Our target is a VapC family toxin from a type II toxin-antitoxin system of Sphingomonas sp.: MSLLVVDASVVGPLVFEDERSTLTPAIEALIASQDCSTAAHWPLEVANLILMGVRRGRALVADAQQAFELLDGLGLALDTETGTRAWSASYQLASKHRLTLYDAAYLELAKRSSAGLLSLDKRLVEAALSEGVAVPVLP

Our starting binder is a nanobody of 115 residues: QVQLVESGGALVQPGGSLRLSCAASGFSIRGLKKRWYRQAPGKEREWVAGMIPTLGVTSYEDSVKGRFTISRDDARNTVYLQMNSLKPEDTAVYYCNVVKGINYWGQGTQVTVSS

Modelled complex:
Amino acid sequence: MSLLVVDASVVGPLVFEDERSTLTPAIEALIASQDCSTAAHWPLEVANLILMGVRRGRALVADAQQAFELLDGLGLALDTETGTRAWSASYQLASKHRLTLYDAAYLELAKRSSAGLLSLDKRLVEAALSEGVAVPVLP
Amino acid sequence: QVQLVESGGALVQPGGSLRLSCAASGFSIRGLKKRWYRQAPGKEREWVAGMIPTLGVTSYEDSVKGRFTISRDDARNTVYLQMNSLKPEDTAVYYCNVVKGINYWGQGTQVTVSS
Repeated sequence: MSLLVVDASVVGPLVFEDERSTLTPAIEALIASQDCSTAAHWPLEVANLILMGVRRGRALVADAQQAFELLDGLGLALDTETGTRAWSASYQLASKHRLTLYDAAYLELAKRSSAGLLSLDKRLVEAALSEGVAVPVLP
Repeated sequence: QVQLVESGGALVQPGGSLRLSCAASGFSIRGLKKRWYRQAPGKEREWVAGMIPTLGVTSYEDSVKGRFTISRDDARNTVYLQMNSLKPEDTAVYYCNVVKGINYWGQGTQVTVSS
């Protein structure tokens, strides 16, 4: 079983009613079956995603507290080097691929860990493939 | 002090059944991602089964689908692996894994399937 880096984009289908799709079970199965990690800023990014979605009137599957409990149970190990890589490898990847630094940090972690990347962000996926990072095939 | 302890490994005949248990102490595993891995002699440790209780999801490696069932008992703070229709290729040390920020592992329990 390979290591899989999970970014914030996969949270939407898990917590928002309007993002539920045929992809949702596939994402859940991958996370359940694989050794998963994420960048240190993932909790802040996810909390902001939920906060802004609610402000815009989007319906959560449950409520915010239940969404956080669900996400806490996913078993994503937090990287301890996200910050120390921010001004070096992550910045270089962001510049090279015209990504935000936040997105580039997930790619940097995947490269450093020899992991695949699970993301729904098309730009980040394209960057990952060009860097030789495996991306799971979703239906 | 956090500890996972597997038990239930034994020598069994092909076609037999075993139930492995993994009891957690020092922390609650309620709601946490839980997995079983195995390692045969001379091979890498491989994933066998997993569950994410907060999603209601279980998942299995292809060679064990329909034969193995992962489950839990929150009151006993324990995760289980029911193994049916055992084959010689299921012979391995089986490891319990729980993820709470980091990966926690048990010591392993030996399962041997042979005539």

The site consists of two helical stretches of the target, around E28 to S33 and E69 to L74, and the loop residues that follow them. From the binder's CDR1, K33 and R35 hydrogen-bond to the target's backbone, and R35 pairs with its D35. CDR2 adds I52, T54 and L55 against the helices, while framework W47 and V99 of CDR3 complete the contact. Numbering runs sequentially along each chain and follows no antibody scheme.

Every structure and every claim about binding here is computed, not measured. Each trial edits the baseline, the best design so far, and only an improvement replaces it.

## Trial 1

We begin in CDR2 with I52T and L55F. I52 rests against the target's I31 and A32, and L55 against its E28, L70 and L74. According to the prediction, the pair makes the binder far worse at holding the target. No reliable placement emerges, so we have no new contacts to read. A polar threonine or a bulky ring may suit this largely hydrophobic patch poorly.

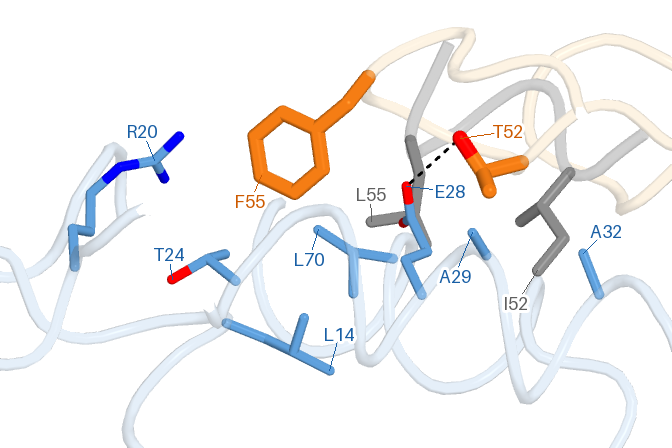
L55F and I52T near target E28, A32 and L70, with old side chains gray, new ones orange and target residues blue. Only one of the repeated predictions is pictured each time, with dashes for its possible hydrogen bonds; the discussion ignores those that don't recur across predictions.

## Trial 2

Next come G50P and T54V, also in CDR2. G50 grazes target A32, while T54 lies against target L70 and hydrogen-bonds to its backbone. Once these edits are introduced, the predicted interaction persists essentially unaltered. P50 now presses on A32, and V54 meets target L70 and G73 without the hydrogen bond. Perhaps added packing offsets that loss.

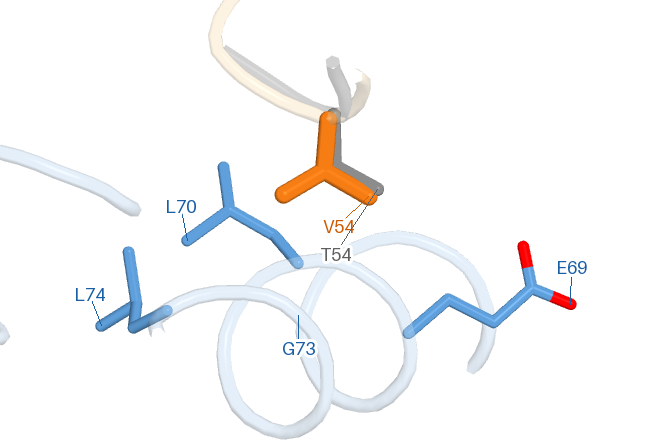
T54V beside target E69, L70, G73 and L74.

## Trial 3

Now take two phenylalanines, L32F in CDR1 and G50F in CDR2. The old residues only brush target G73 and A32, respectively. Bearing these substitutions, the binder is predicted to bind far less strongly, and its position becomes uncertain. A ring may not fit where glycine sat, though L32F could also be responsible.

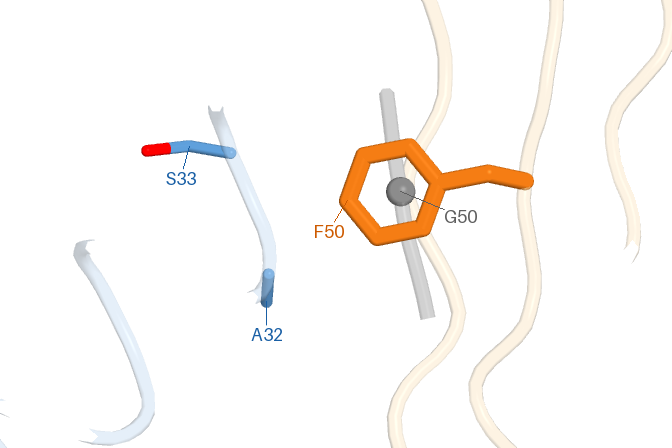
G50F beside target A32 and S33.

## Trial 4

We move to CDR3 for G101L and N103A. G101 skims target L76, A77 and L78, and N103 has no lasting contact. Following these edits, the modelled complex is about equally stable. L101 lies against target L78, and their backbones form a hydrogen bond, while A103 stays free. So a new contact need not bring a net gain.

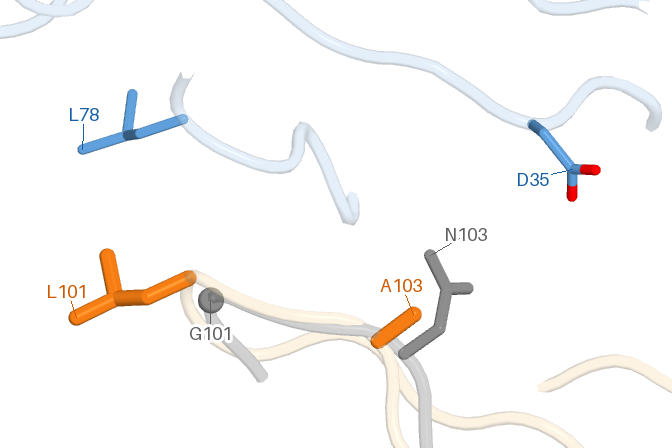
G101L and N103A with target D35 and L78.

## Trial 5

T54S removes a methyl group from the CDR2 threonine that touches target L70 and bonds to its backbone. According to the prediction, the binder is no better or worse at holding the target. Serine keeps both contacts, and binder Y37 now meets target M1. The methyl appears dispensable.

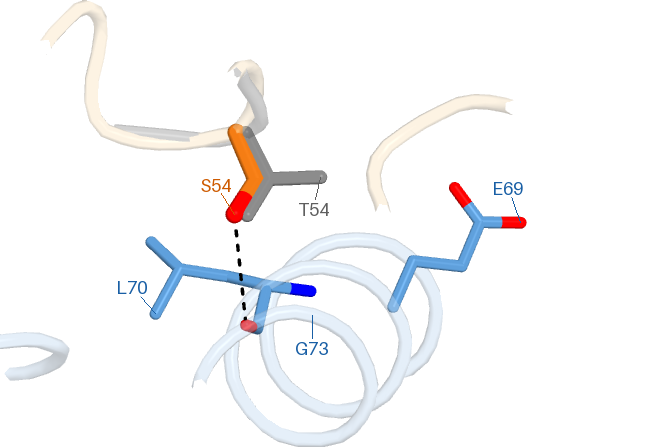
T54S beside target E69, L70 and G73.

## Trial 6

I102Q and N103Q change two CDR3 residues, neither in steady contact with the target. Once they are introduced, the predicted interaction strengthens. Q102 remains free, but Q103 hydrogen-bonds to target D35. Glutamine's extra methylene plausibly brings the amide within reach of the carboxylate, although we cannot separate the two edits. Both enter the baseline.

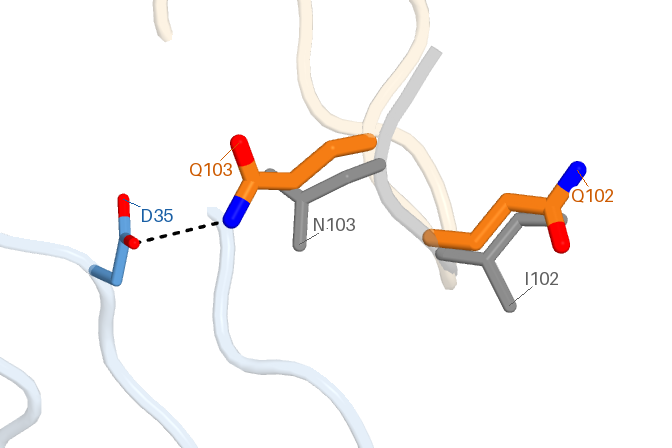
N103Q and I102Q with target D35.

## Trial 7

Here we have I52Y, T54I and S59H in CDR2, with V99M in CDR3. In this baseline, I52 touches target I31, A32 and L74, and T54 bonds to target L70. S59 grazes target A29 and A32, and V99 covers target G75. With these substitutions, the binder is expected to bind far less strongly. It finds no dependable position. All four side chains grow, so crowding is a reasonable guess.

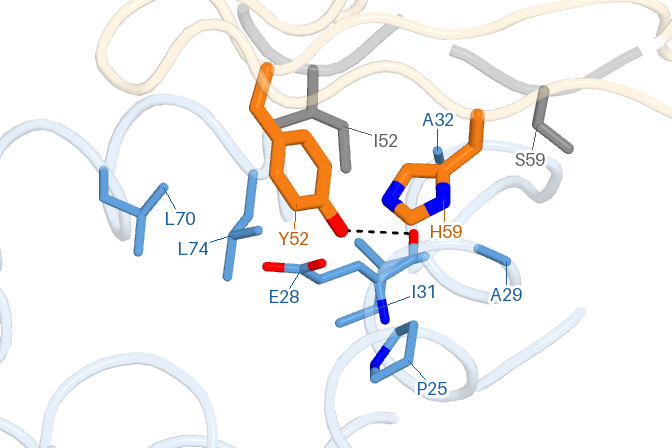
I52Y and S59H among target residues including A29, I31, A32 and L74.

## Trial 8

Consider L32V, K33Y, G50S and V99I. K33 bonds to the backbone of target I31 and Q34 and lies along its A32, L74 and G75. L32 and G50 lightly touch target G73 and A32, and V99 meets target G75. Following these edits, the computed complex is far less stable, with no trustworthy arrangement. Tyrosine probably cannot imitate a flexible lysine reaching backbone carbonyls, but the other edits may share the blame.

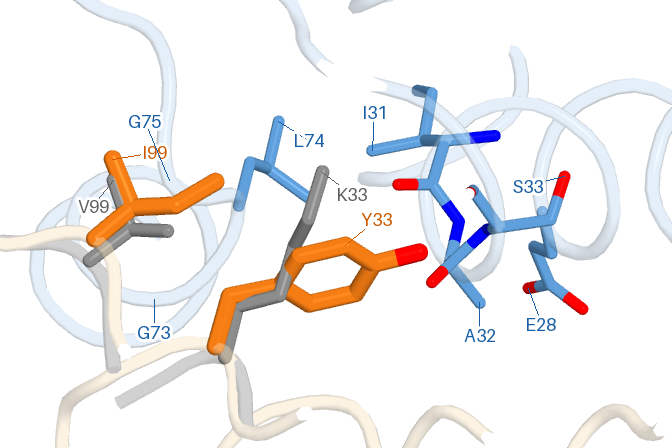
K33Y and V99I near target I31, A32, L74 and G75, with the variant laid onto the baseline's pose.

## Trial 9

S28T adds a methyl group to a CDR1 residue with no regular target contact. According to the prediction, the binder holds the target about as well as before. T28 makes no lasting contact either, which probably explains the indifference.

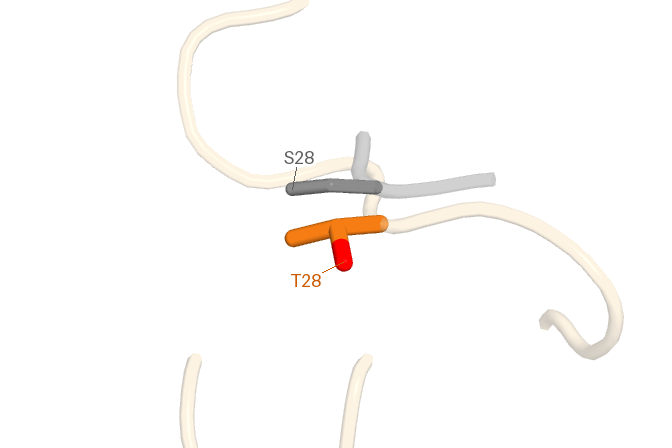
S28T, with no target residue close enough to be drawn.

## Trial 10

P53V in CDR2 comes with V99G, G101S and Q102S in CDR3. V99 rests on target G75, G101 brushes target A77, and the other two are free. Once these edits are in, the modelled interaction is much the same. Of the new residues, only S101 grazes the target, at D35. Binder K33 trades its contact with target G75 for a bond to the L74 backbone, T54 gains target G73, and Q103 loses its bond to D35. These changes may simply cancel.

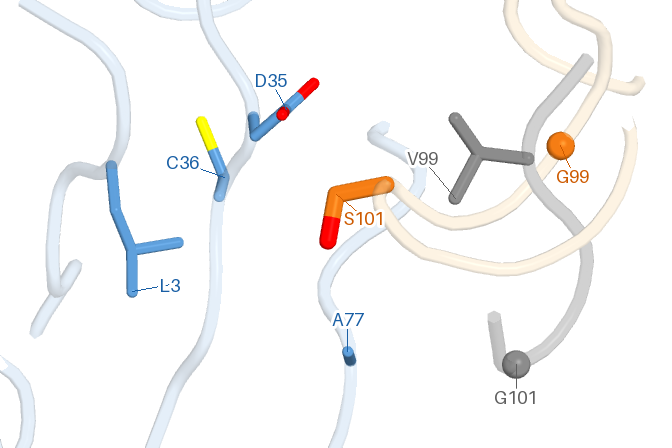
G101S and V99G near target D35, C36 and A77, with the old binder laid onto the new pose.

## Trial 11

G31R, R35L, G50E and Q103N span all three CDRs. R35 bonds to the backbone of target Q34 and forms a salt bridge with target D35, which Q103 also engages. G31 and G50 skim target G73 and A32. Bearing these substitutions, the binder is predicted to bind less strongly.

Its position shifts. L35 lets go, N103 only brushes target A77, and binder I52 and L55 lose target L74 and L70, respectively. In return, E50 meets target A32, and binder R31 and K100 form salt bridges with target E69 and D72. The new pairings apparently cannot make up for the disturbed interface.

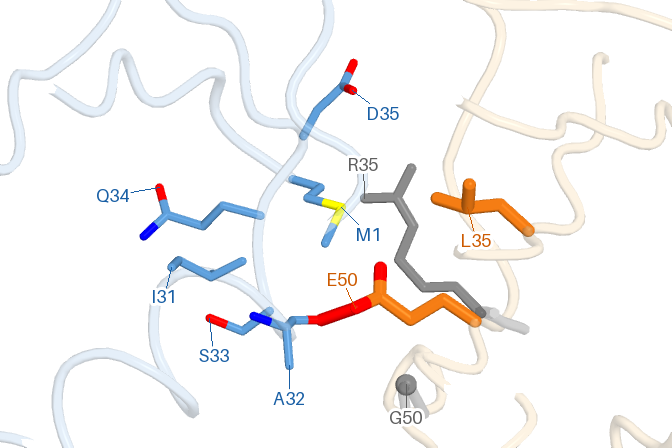
R35L and G50E near target A32, S33, Q34 and D35.

## Trial 12

Now we try K33W, R35H, L55K and S59I. K33 and R35 supply the bonds to target I31, Q34 and D35. L55 lies against target E28, L70 and L74, and S59 skims target A29 and A32. Following these edits, the predicted complex is far less stable, and the binder cannot be placed with confidence. Replacing both long basic side chains while putting a charge beside the target's leucines may disrupt polar and hydrophobic contacts together.

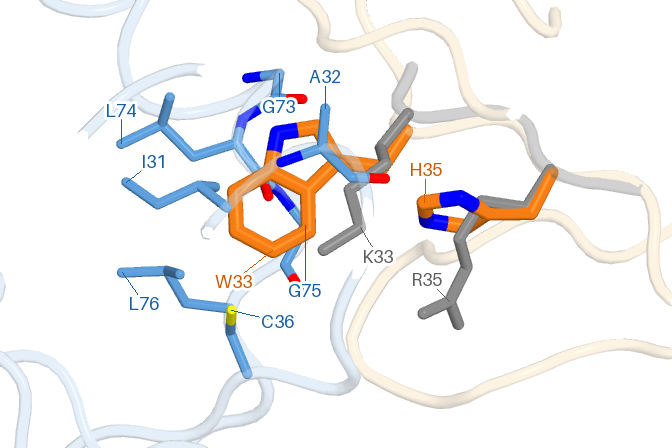
K33W and R35H near target I31, A32, L74 and G75, with the variant laid onto the baseline's pose.

## Trial 13

K33Q changes only the lysine that bonds to target I31 and Q34 and lies along A32, L74 and G75. According to the prediction, it makes the binder worse at holding the target. Q33 bonds to I31, and its backbone to target G73, but the Q34 bond and the packing disappear, as does binder Q103's bond to D35. Contacts gained with target D35, A77 and D72 do not compensate. Lysine's length and positive charge seem to suit these backbone carbonyls better than a neutral amide does.

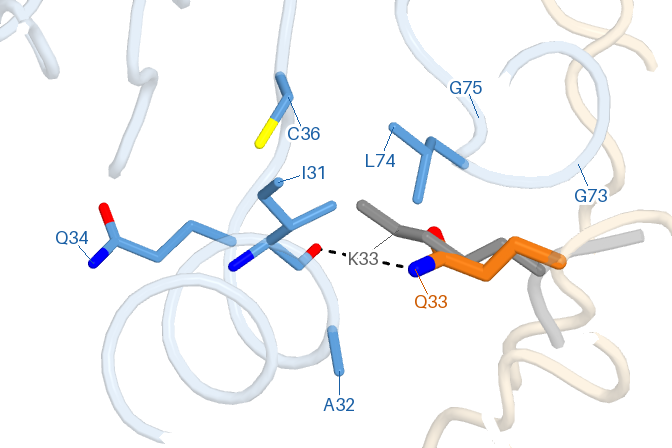
K33Q among target I31, A32, Q34, G73, L74 and G75.

## Trial 14

L55H puts a polar ring in place of the CDR2 leucine touching target E28, L70 and L74. Once it is introduced, the computed interaction stays about the same. H55 has no steady contact, and binder T54 loses its bond to L70, among other losses. However, binder I52 gains target E28, and P53 settles against target L70 and G73. The neighbors may be covering for the leucine.

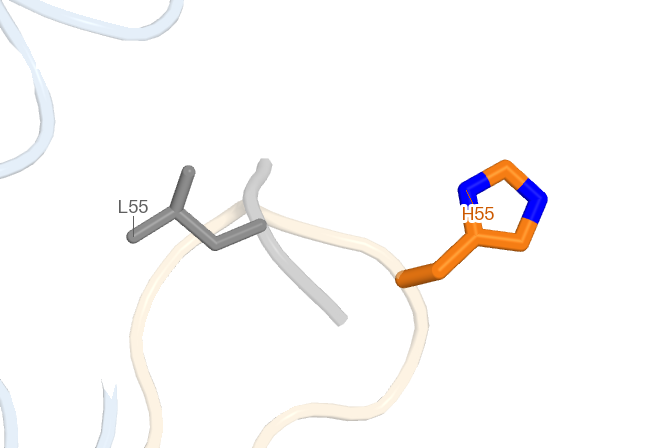
L55H, with the old binder laid onto the new pose and no target residue close enough to be drawn.

## Trial 15

Next are L32T and I52F. L32 only brushes target G73, whereas I52 sits against target I31, A32 and L74. Bearing this pair, the binder is expected to bind far less strongly, and no convincing complex forms. Threonine, tyrosine and phenylalanine at position 52 have each accompanied a large loss. That suggests shape matters as well as hydrophobicity, though none was tested alone.

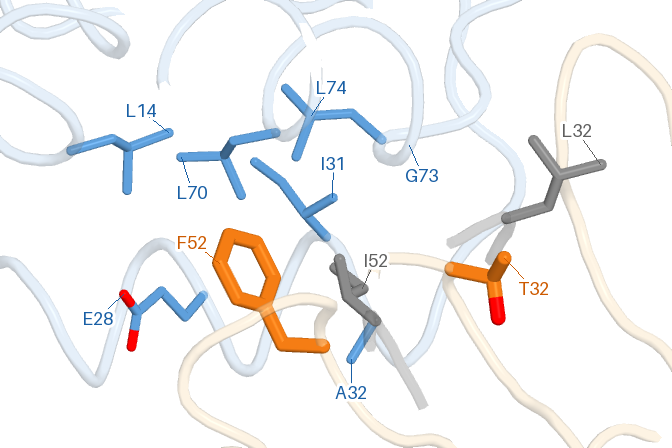
I52F and L32T near target I31, A32, G73 and L74.

## Trial 16

G50P returns, this time with I52V. G50 skims target A32, and I52 contacts target I31, A32 and L74. Following these edits, the modelled complex is less stable. P50 meets target A32 and S33, but V52 keeps only A32. Binder Q103 loses its bond to D35, although CDR3 gains links to target D72 and L78. Since G50P was tolerated alongside T54V, the likelier cause is that valine is too short to fill isoleucine's place.

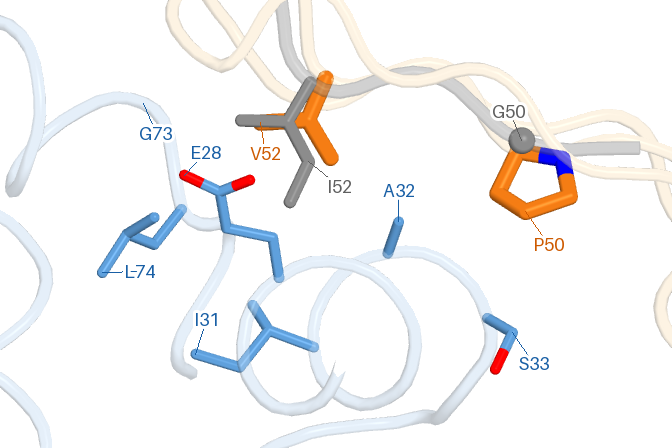
I52V and G50P near target I31, A32, S33 and L74.

## Trial 17

R35S shortens the CDR1 residue that bonds to the backbone of target Q34 and pairs with target D35. According to the prediction, the edit makes the binder better at holding the target. S35 has no lasting contact, but binder V99 gains target A77, and G101 forms a backbone hydrogen bond with target L78. Perhaps the smaller residue lets CDR3 settle closer. R35S joins the baseline.

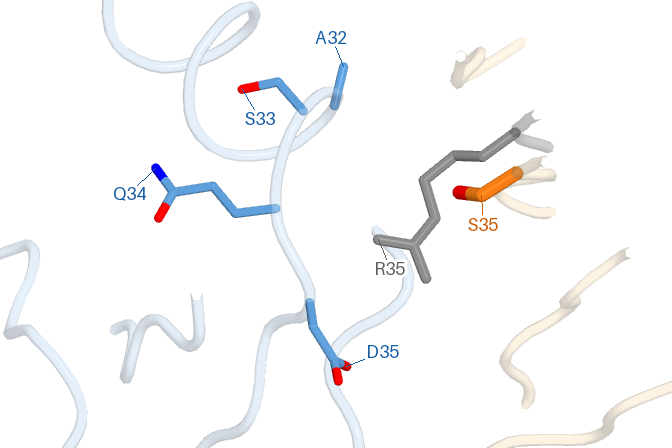
R35S beside target A32, S33, Q34 and D35.

## Trial 18

S28T, L32S and S35R in CDR1 come with V99S in CDR3. S28 and S35 are free, L32 grazes target D72 and G73, and V99 rests on target G75 and A77. Once these edits are introduced, the predicted interaction strengthens, and all four are kept.

R35 recovers its bonds to target Q34 and D35. T28 stays free, while S32 and S99 just brush target G73 and G75. The backbone bonds from binder K33 to target G73 and from G101 to target L78 vanish. The contacts do not explain this gain, and we cannot simply credit arginine, since removing it also helped.

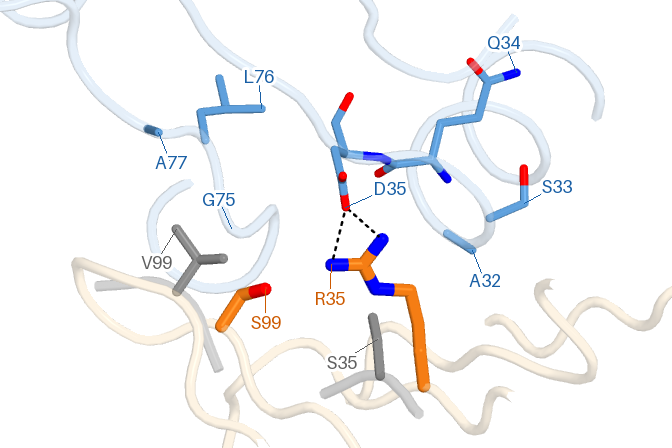
S35R and V99S near target Q34, D35, G75 and A77.

## The final design

That baseline is our best overall, and it is predicted to bind far better than the start. It carries S28T, L32S, V99S, I102Q and N103Q, with arginine back at position 35: QVQLVESGGALVQPGGSLRLSCAASGFTIRGSKKRWYRQAPGKEREWVAGMIPTLGVTSYEDSVKGRFTISRDDARNTVYLQMNSLKPEDTAVYYCNVSKGQQYWGQGTQVTVSS

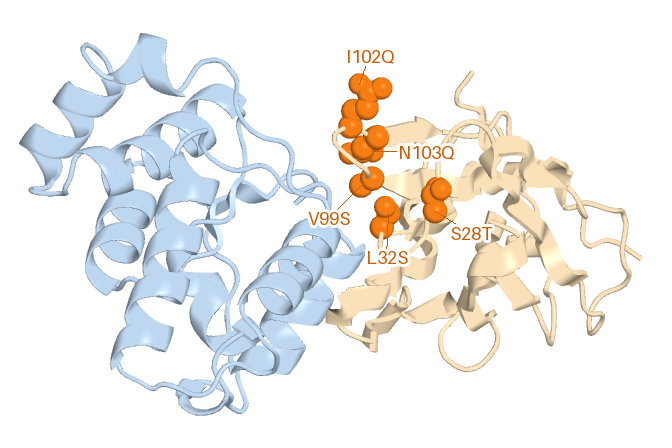
The whole final complex, with the target pale blue, the binder pale orange and side chains that differ from the start as orange spheres.

So what does this target want? The predictions favor lysine at binder position 33, reaching the backbone of target I31 and Q34, and isoleucine at 52, fitted against target I31, A32 and L74. Every design that changes either fares worse, though only K33Q isolates the effect. They also favor glutamine at 103, introduced together with Q102, as a hydrogen-bond partner for target D35. Position 35 seems to depend on its surroundings, with serine and arginine each appearing in an improved design.

Around this core, binder W47, T54, L55, V57 and S59 line the target's helices. Position 54 accepts other small side chains, 55 tolerates histidine, and serine serves at 32 and 99. The predictions argue against aromatic rings at 33 and 52, and possibly at 50, and against shortening either K33 or I52. Extra contacts at the edge, as modelled here, do not make up for weakening those two positions.